# Shaping a nanobody against a T5orf172 domain-containing protein

The target was the T5orf172 domain-containing protein from Devosia enhydra.

Target sequence: MCRRNWHSTTTLGQTSDPSGYVYVITHPHFPGWVKVGQTNDPRRRLSSYNTGDPDRGYHLYVAAPTLGRRHAEWLAHKTLRRLGYAKKGEWFDAPPAKAESVVRRAAAQADEEFDPRS

Starting nanobody, numbered sequentially along the chain: EVQLVESGGGLVQPGGSLRLSCAASGRTSKITIMGWFRQAPGKGRELVASIDVDDGDTYYPDSVEGRFTISRDNAKRMVYLQMNSLRAEDTAVYYCAAIEGPSVNLEYDYWGQGTQVTVSS

This is the structural model for those sequences.
Amino acid sequence: MCRRNWHSTTTLGQTSDPSGYVYVITHPHFPGWVKVGQTNDPRRRLSSYNTGDPDRGYHLYVAAPTLGRRHAEWLAHKTLRRLGYAKKGEWFDAPPAKAESVVRRAAAQADEEFDPRS
Amino acid sequence: EVQLVESGGGLVQPGGSLRLSCAASGRTSKITIMGWFRQAPGKGRELVASIDVDDGDTYYPDSVEGRFTISRDNAKRMVYLQMNSLRAEDTAVYYCAAIEGPSVNLEYDYWGQGTQVTVSS
């Protein structure tokens, strides 16, 4: 019974479904900064961030759907860095509207590069 | 303009290893991301590895993570794909591709002609 591995998608209770969202999160305590991430559930991810915040100040600015959420996040991070925005962890000193433009384009590119499922 | 040439493809047994090379020539100073794609007969083309040529950061889809490694040698203008633990489903033509930056368009502007990898017993 050795069917469980990181490349096995469904047989023993693991999922590797790459679809989901790439998102932009803001917080009023970090003006001028955005957090760019990926998730299969934006509302749950936002709730998880706010669990650790007494002010519950995290705000989901945008969540762009994509067939390849991990790749879209990777592309978005690289694009923001090349546009000159500083990075601290997953936070970028970018305007939210610019980050939105970047994550939507990254989501679209990941869709174009994803092998269609039969 | 940039030219990409892949090499290193061949026939290998399941569980074996193979290393692909991609030589970049021409005006490569604006290349920001390079990737390896593969296309099996009758299937769409899919990404199997990407690398940021400036900081060396990499991305892999789940299907190859842990088995494939992309790397670069910027001085030689080379990108490599080390493929380990090969399986029959890895059989495909493998392409090297590059994104010219800085661009929010994220298009792969340049493509090689491909190298065949066949995994068969």

Every structure and change in binding described here was computed, not measured.

## The CDR2 strands

The first mutant, I51L in the nanobody's CDR2, was favored by the calculation and became the baseline. Both isoleucine and leucine only grazed target W74, and the neighboring binder residue D52 lost its salt bridge to target K78. The contacts do not explain the gain.

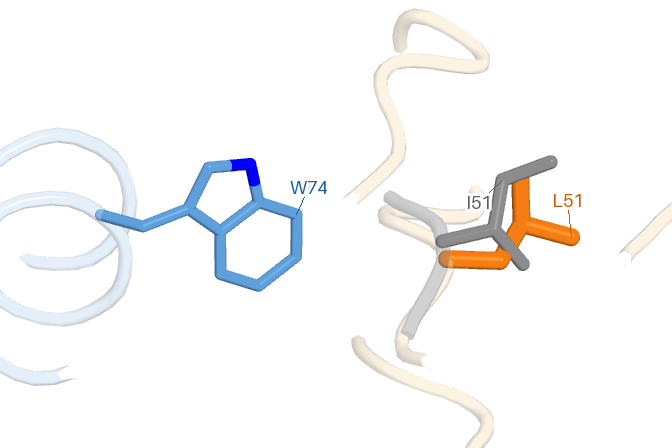
I51L beside target W74, with the old side chain in gray, the new one in orange and the target in blue. Throughout, dashed lines are the polar contacts of just the one model drawn; the text follows the consensus of the predictions, so the two can differ.

Y59L, further along CDR2, had a strongly negative predicted effect. The tyrosine had rested against target R70, H71 and W74, and with leucine the nanobody could not be placed reliably. Leucine is hydrophobic but has no flat ring, which may matter beside a histidine and a tryptophan.

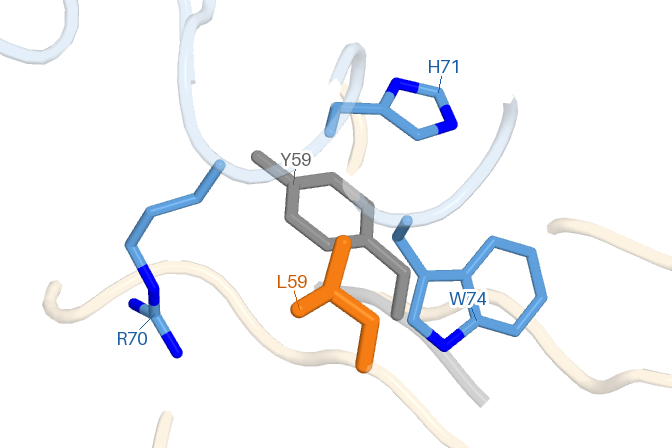
Y59L with target R70, H71 and W74.

Y59I was computed to be very unfavorable too, and gave no dependable binding geometry. Isoleucine branches close to the backbone and probably could not cover the target surface that tyrosine had spanned from R70 to W74.

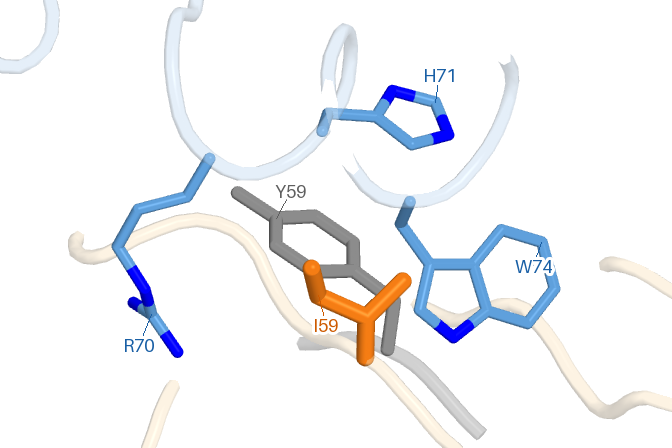
Y59I beside target R70, H71 and W74.

Y59Q was strongly disfavored, again leaving the complex uncertain. Glutamine can form hydrogen bonds as a tyrosine hydroxyl does, but polarity was apparently no substitute for a ring against target H71 and W74. The baseline kept Y59.

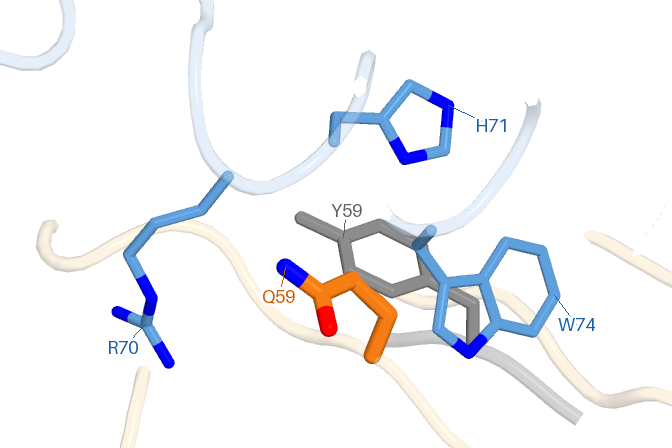
Y59Q and target residues R70, H71 and W74.

## Across the three binding loops

I33D+L106G, in CDR1 and CDR3, was predicted to be very harmful. Binder I33 had leaned on target W74, while L106 had nestled among target L75, R105, A106 and Q109. The mutant had no trustworthy placement. Putting a charge beside an aromatic ring and deleting a hydrophobic side chain could each be costly, and this pair could not separate the two.

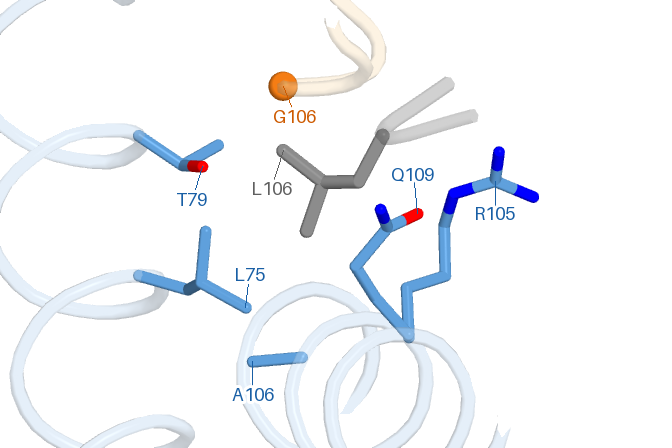
L106G with target L75, T79, R105, A106 and Q109.

The predicted effect of S50W in CDR2 was strongly negative. The small serine had hydrogen-bonded to target H71 and sat against target W74. Tryptophan removed that hydroxyl and probably needed more room than was available, although no reliable complex emerged to confirm a clash.

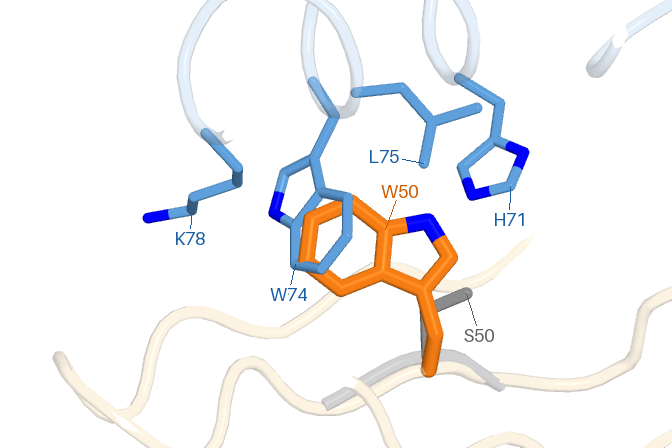
S50W laid onto the earlier design's pose, with target H71, W74, L75 and K78.

Y108D in CDR3 was disfavored by the calculation. The tyrosine had lain against target E113, and with aspartate the docking became uncertain. Trading a ring for a negative charge next to a glutamate plausibly replaced packing with repulsion.

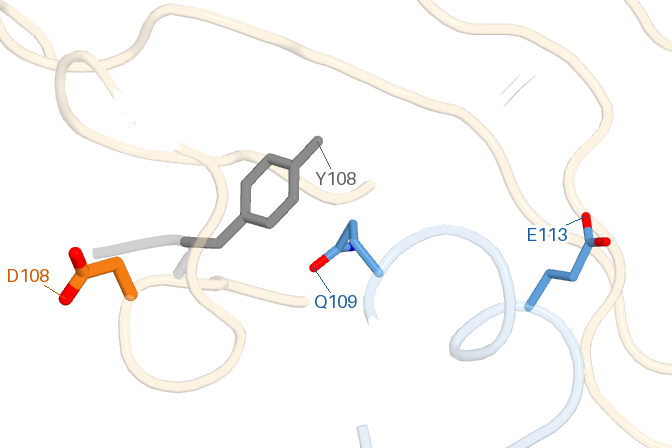
Y108D near target Q109 and E113.

## The aspartates of CDR2

D57E was computed to be unfavorable, even though it preserved the charge. The aspartate had hydrogen-bonded to target W74 and nestled against target K78, forming a salt bridge with it. Glutamate gave no well-defined complex, perhaps because its extra carbon moved the carboxylate out of position.

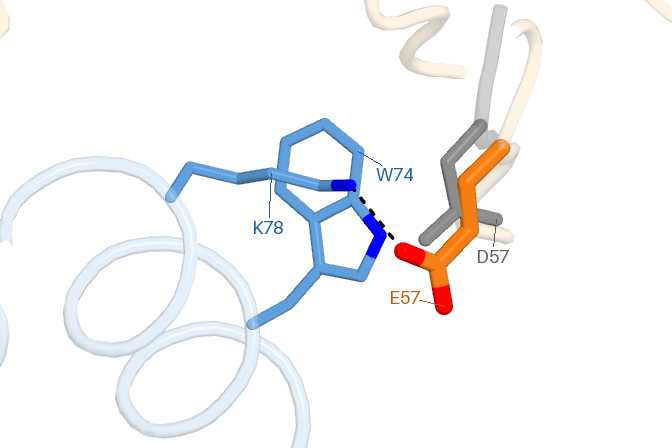
D57E with target W74 and K78.

D54S was predicted to be very harmful. The aspartate had formed a salt bridge with target R82, which a neutral serine cannot do, and the mutant could not be docked with confidence. That charge pair appears to be an important part of the interface.

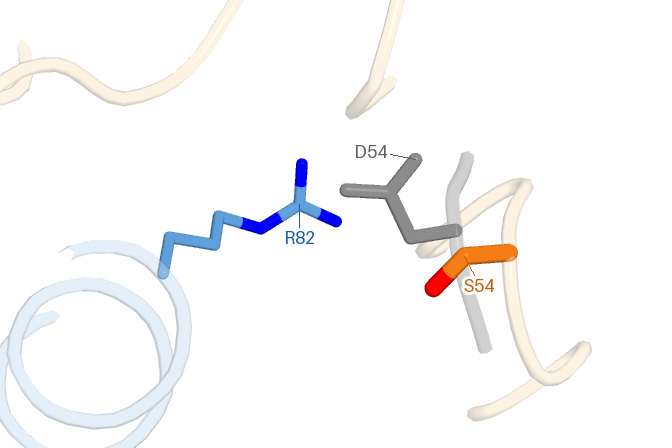
D54S beside target R82.

For D57S, the predicted effect was negative, and the binding mode was unresolved. Serine lacks the charge that had paired with target K78 and may be too short to bond to target W74. Together with D57E, this suggested that both charge and length mattered here. The baseline still carried only I51L.

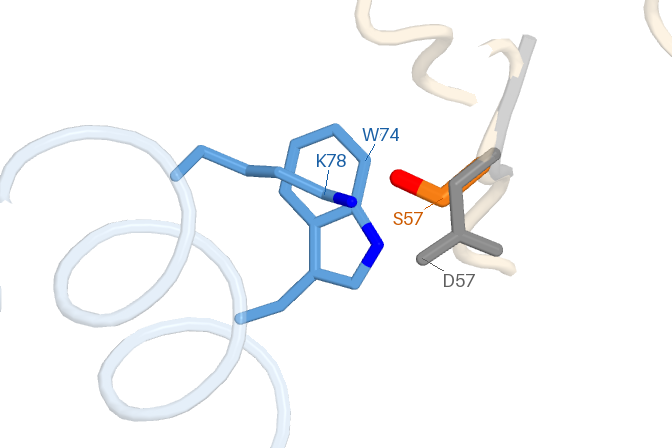
D57S laid onto the earlier design's pose, with target W74 and K78.

## Around target W74 and the tip of CDR3

Y59W was predicted to be helpful and joined I51L in the baseline. Tryptophan kept the tyrosine's contacts with target R70, H71 and W74 and also reached target F114. Elsewhere, binder T58 lost a backbone hydrogen bond to target W74, and binder E65 lost its salt bridge to target R70. The broader ring apparently outweighed those losses. A preference for aromatic surface would also explain the leucine, isoleucine and glutamine results.

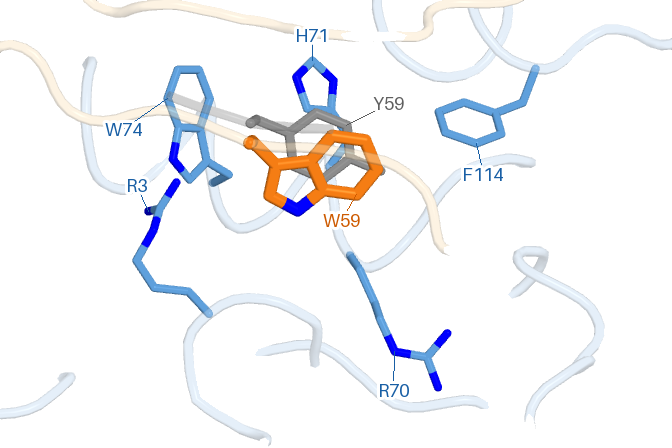
Y59W with target R3, R70, H71, W74 and F114.

T58W+V104W, in CDR2 and CDR3, was strongly disfavored. Position 58 only brushed target W74 with either side chain. At 104, valine had touched target T79 and L83, whereas tryptophan lay against target K98 instead. Binder W59 also lost its contact with target F114. The added bulk may have shifted the fit, but neither mutation can be blamed individually.

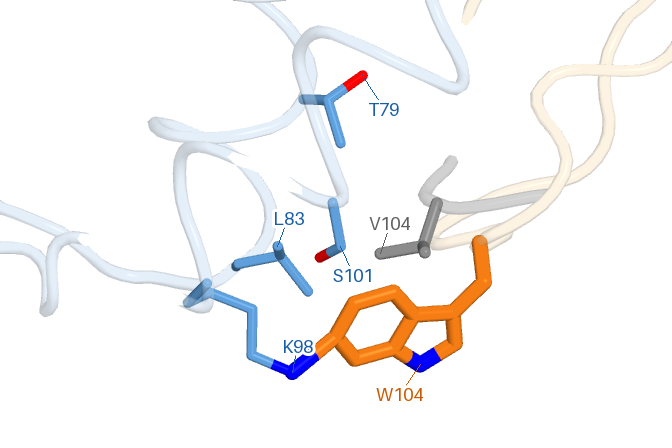
V104W with target T79, L83, K98 and S101.

## CDR1 and CDR3 against the target helices

L106E in CDR3 was computed to be highly unfavorable. Leucine had bridged target L75 on one helix and R105, A106 and Q109 on another, and glutamate yielded no credible complex. Despite the nearby arginine, burying a carboxylate against leucine and alanine would probably carry a heavy cost in lost hydration.

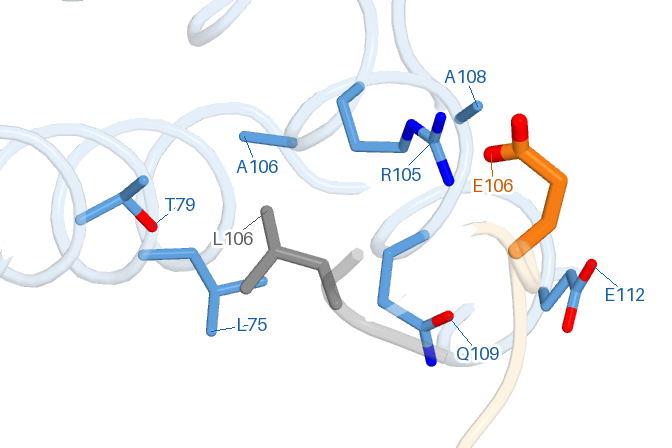
L106E laid onto the earlier design's pose, with target L75, T79, R105, A106, A108, Q109 and E112.

L106Q also had a strongly negative predicted effect, and the nanobody's position was again in doubt. Glutamine is neutral, so charge alone could not account for both results. The patch around target L75 and A106 seemed to call for a nonpolar partner.

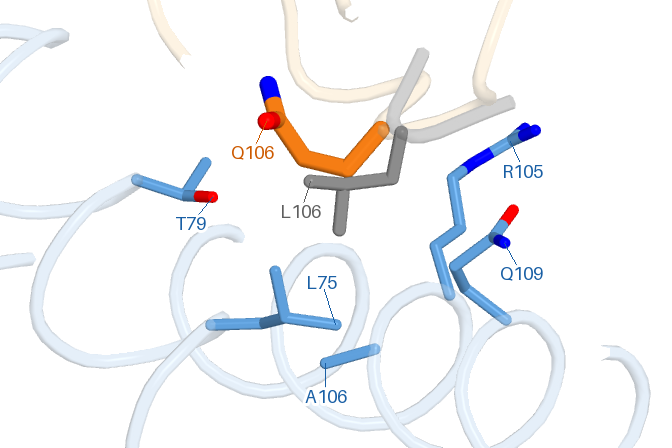
L106Q among target L75, T79, R105, A106 and Q109.

The calculation favored T32W in CDR1, and it was carried forward. Threonine had rested only on target R82, while tryptophan spread across target K78, T79 and R82. Binder D52 meanwhile switched its salt bridge from target R82 to K78. Lysine and arginine have long hydrocarbon stems beneath their charged tips, and covering these with a broad ring is a plausible source of the gain.

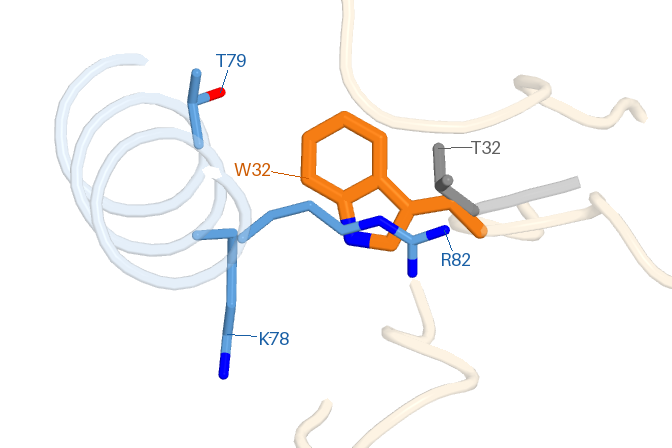
T32W with target K78, T79 and R82.

L106V was predicted to be very harmful. Valine kept contact with target R105 and Q109 and picked up T79, but no longer reached L75 or A106. Binder N105 also lost its backbone hydrogen bond to target R105. New contacts from binder I33, V104 and Y108 to target W74, V102 and Q109, respectively, did not compensate. Being nonpolar was apparently not enough without leucine's reach and shape.

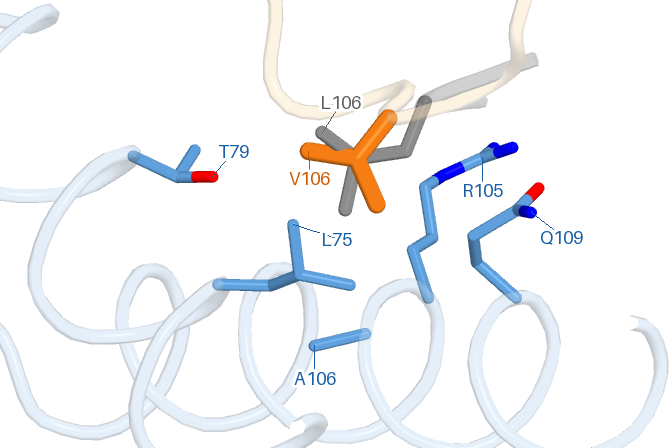
L106V beside target L75, T79, R105, A106 and Q109.

V104L+E107R, both in CDR3, was computed to be favorable, and the pair entered the baseline. By then V104 only skimmed target R105, whereas leucine settled against target R82 and L83. Position 107 stayed at the fringe of target R105 and Q109 despite its reversed charge. Binder I33 and D57 gained packing against target W74, and framework R45 gained a backbone hydrogen bond to target S118. Leucine's new contacts are a tempting explanation, but neither mutation was tested alone.

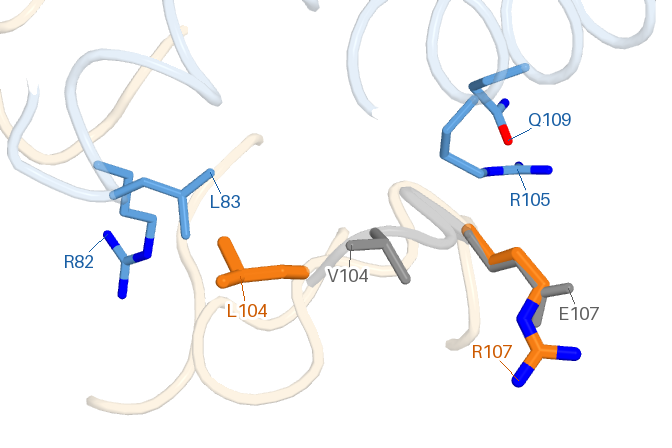
V104L+E107R with target R82, L83, R105 and Q109, the old binder laid onto the new pose.

## The CDR2 and CDR3 contact patches

W59T in CDR2 was strongly disfavored by the calculation. Threonine still touched target W74 but gave up R70, H71 and F114. Binder S50 lost its hydrogen bond to target H71, and binder D57 its packing against target W74. In exchange, binder P61 met target F114, E65 regained its salt bridge to target R70, and L106 made a backbone hydrogen bond to target Q109. These were seemingly poor substitutes for a large ring.

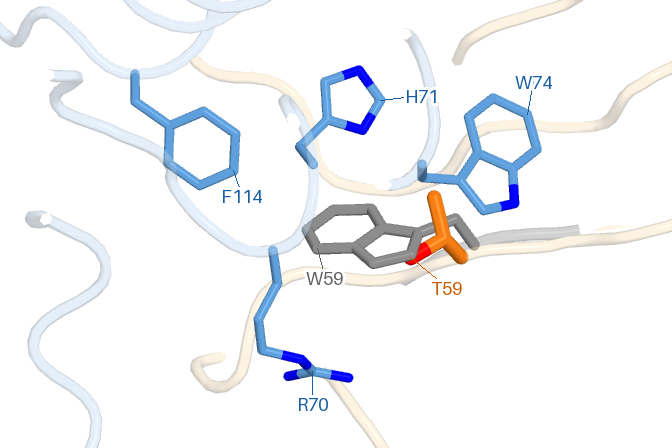
W59T with target R70, H71, W74 and F114.

L106N+Y108F in CDR3 had a negative predicted effect, so the baseline stood. Asparagine exchanged leucine's packing among target L75, R105, A106 and Q109 for a hydrogen bond to target T79. Phenylalanine lay against target E113, which the baseline's tyrosine had only brushed, and binder Q39 gained a hydrogen bond to the backbone of target S118. Losing leucine would fit the earlier results as a cause, though the two mutations were not separated.

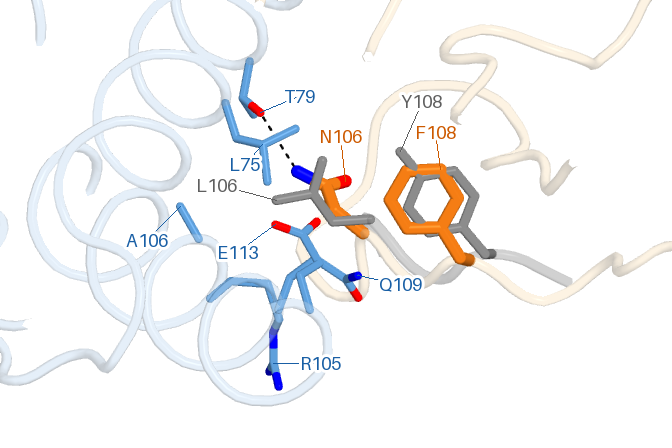
L106N+Y108F with target L75, T79, R105, A106, Q109 and E113.

## The whole interface

The best design carried T32W+I51L+Y59W+V104L+E107R. The calculation strongly favored it over the starting nanobody and modelled its interface with confidence.

Final sequence: EVQLVESGGGLVQPGGSLRLSCAASGRTSKIWIMGWFRQAPGKGRELVASLDVDDGDTWYPDSVEGRFTISRDNAKRMVYLQMNSLRAEDTAVYYCAAIEGPSLNLRYDYWGQGTQVTVSS

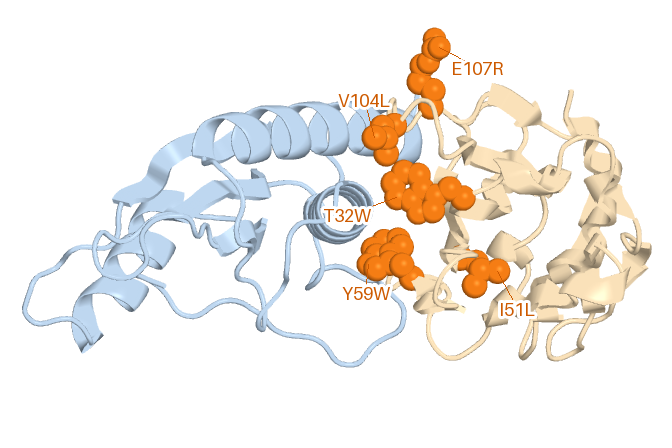
The final complex, with the target in pale blue, the binder in pale orange and the side chains that differ from the start as orange spheres.

The predictions favor a binder that covers the target's helices with well-fitted aromatic and nonpolar side chains. Binder position 59 calls for a large ring, preferably tryptophan, against target R70, H71, W74 and F114. Position 106 calls for leucine, reaching target L75 and A106. Tryptophan at 32 suits the surface formed by target K78, T79 and R82. Leucine at 104 with arginine at 107 is favored as a pair, and leucine at 51 is favored without a clear structural reason.

They also favor an acidic CDR2 facing the target's basic residues. In the final model, binder D52, D55 and D57 paired with target K78, and D54 with target R82. The mutants support keeping aspartate at 54 and 57 in particular, along with the small serine at 50 beside target H71.

The changes the predictions discourage are removing the ring at 59, putting a shorter or polar residue at 106, crowding position 50, neutralizing 54 or 57, lengthening 57, and placing an acid at 108 near target E113. Extra bulk is not favored everywhere: tryptophan was predicted to help at 32 and 59, where it kept the old side chain's packing partners and added more, but not at 50, or at 58 and 104 together.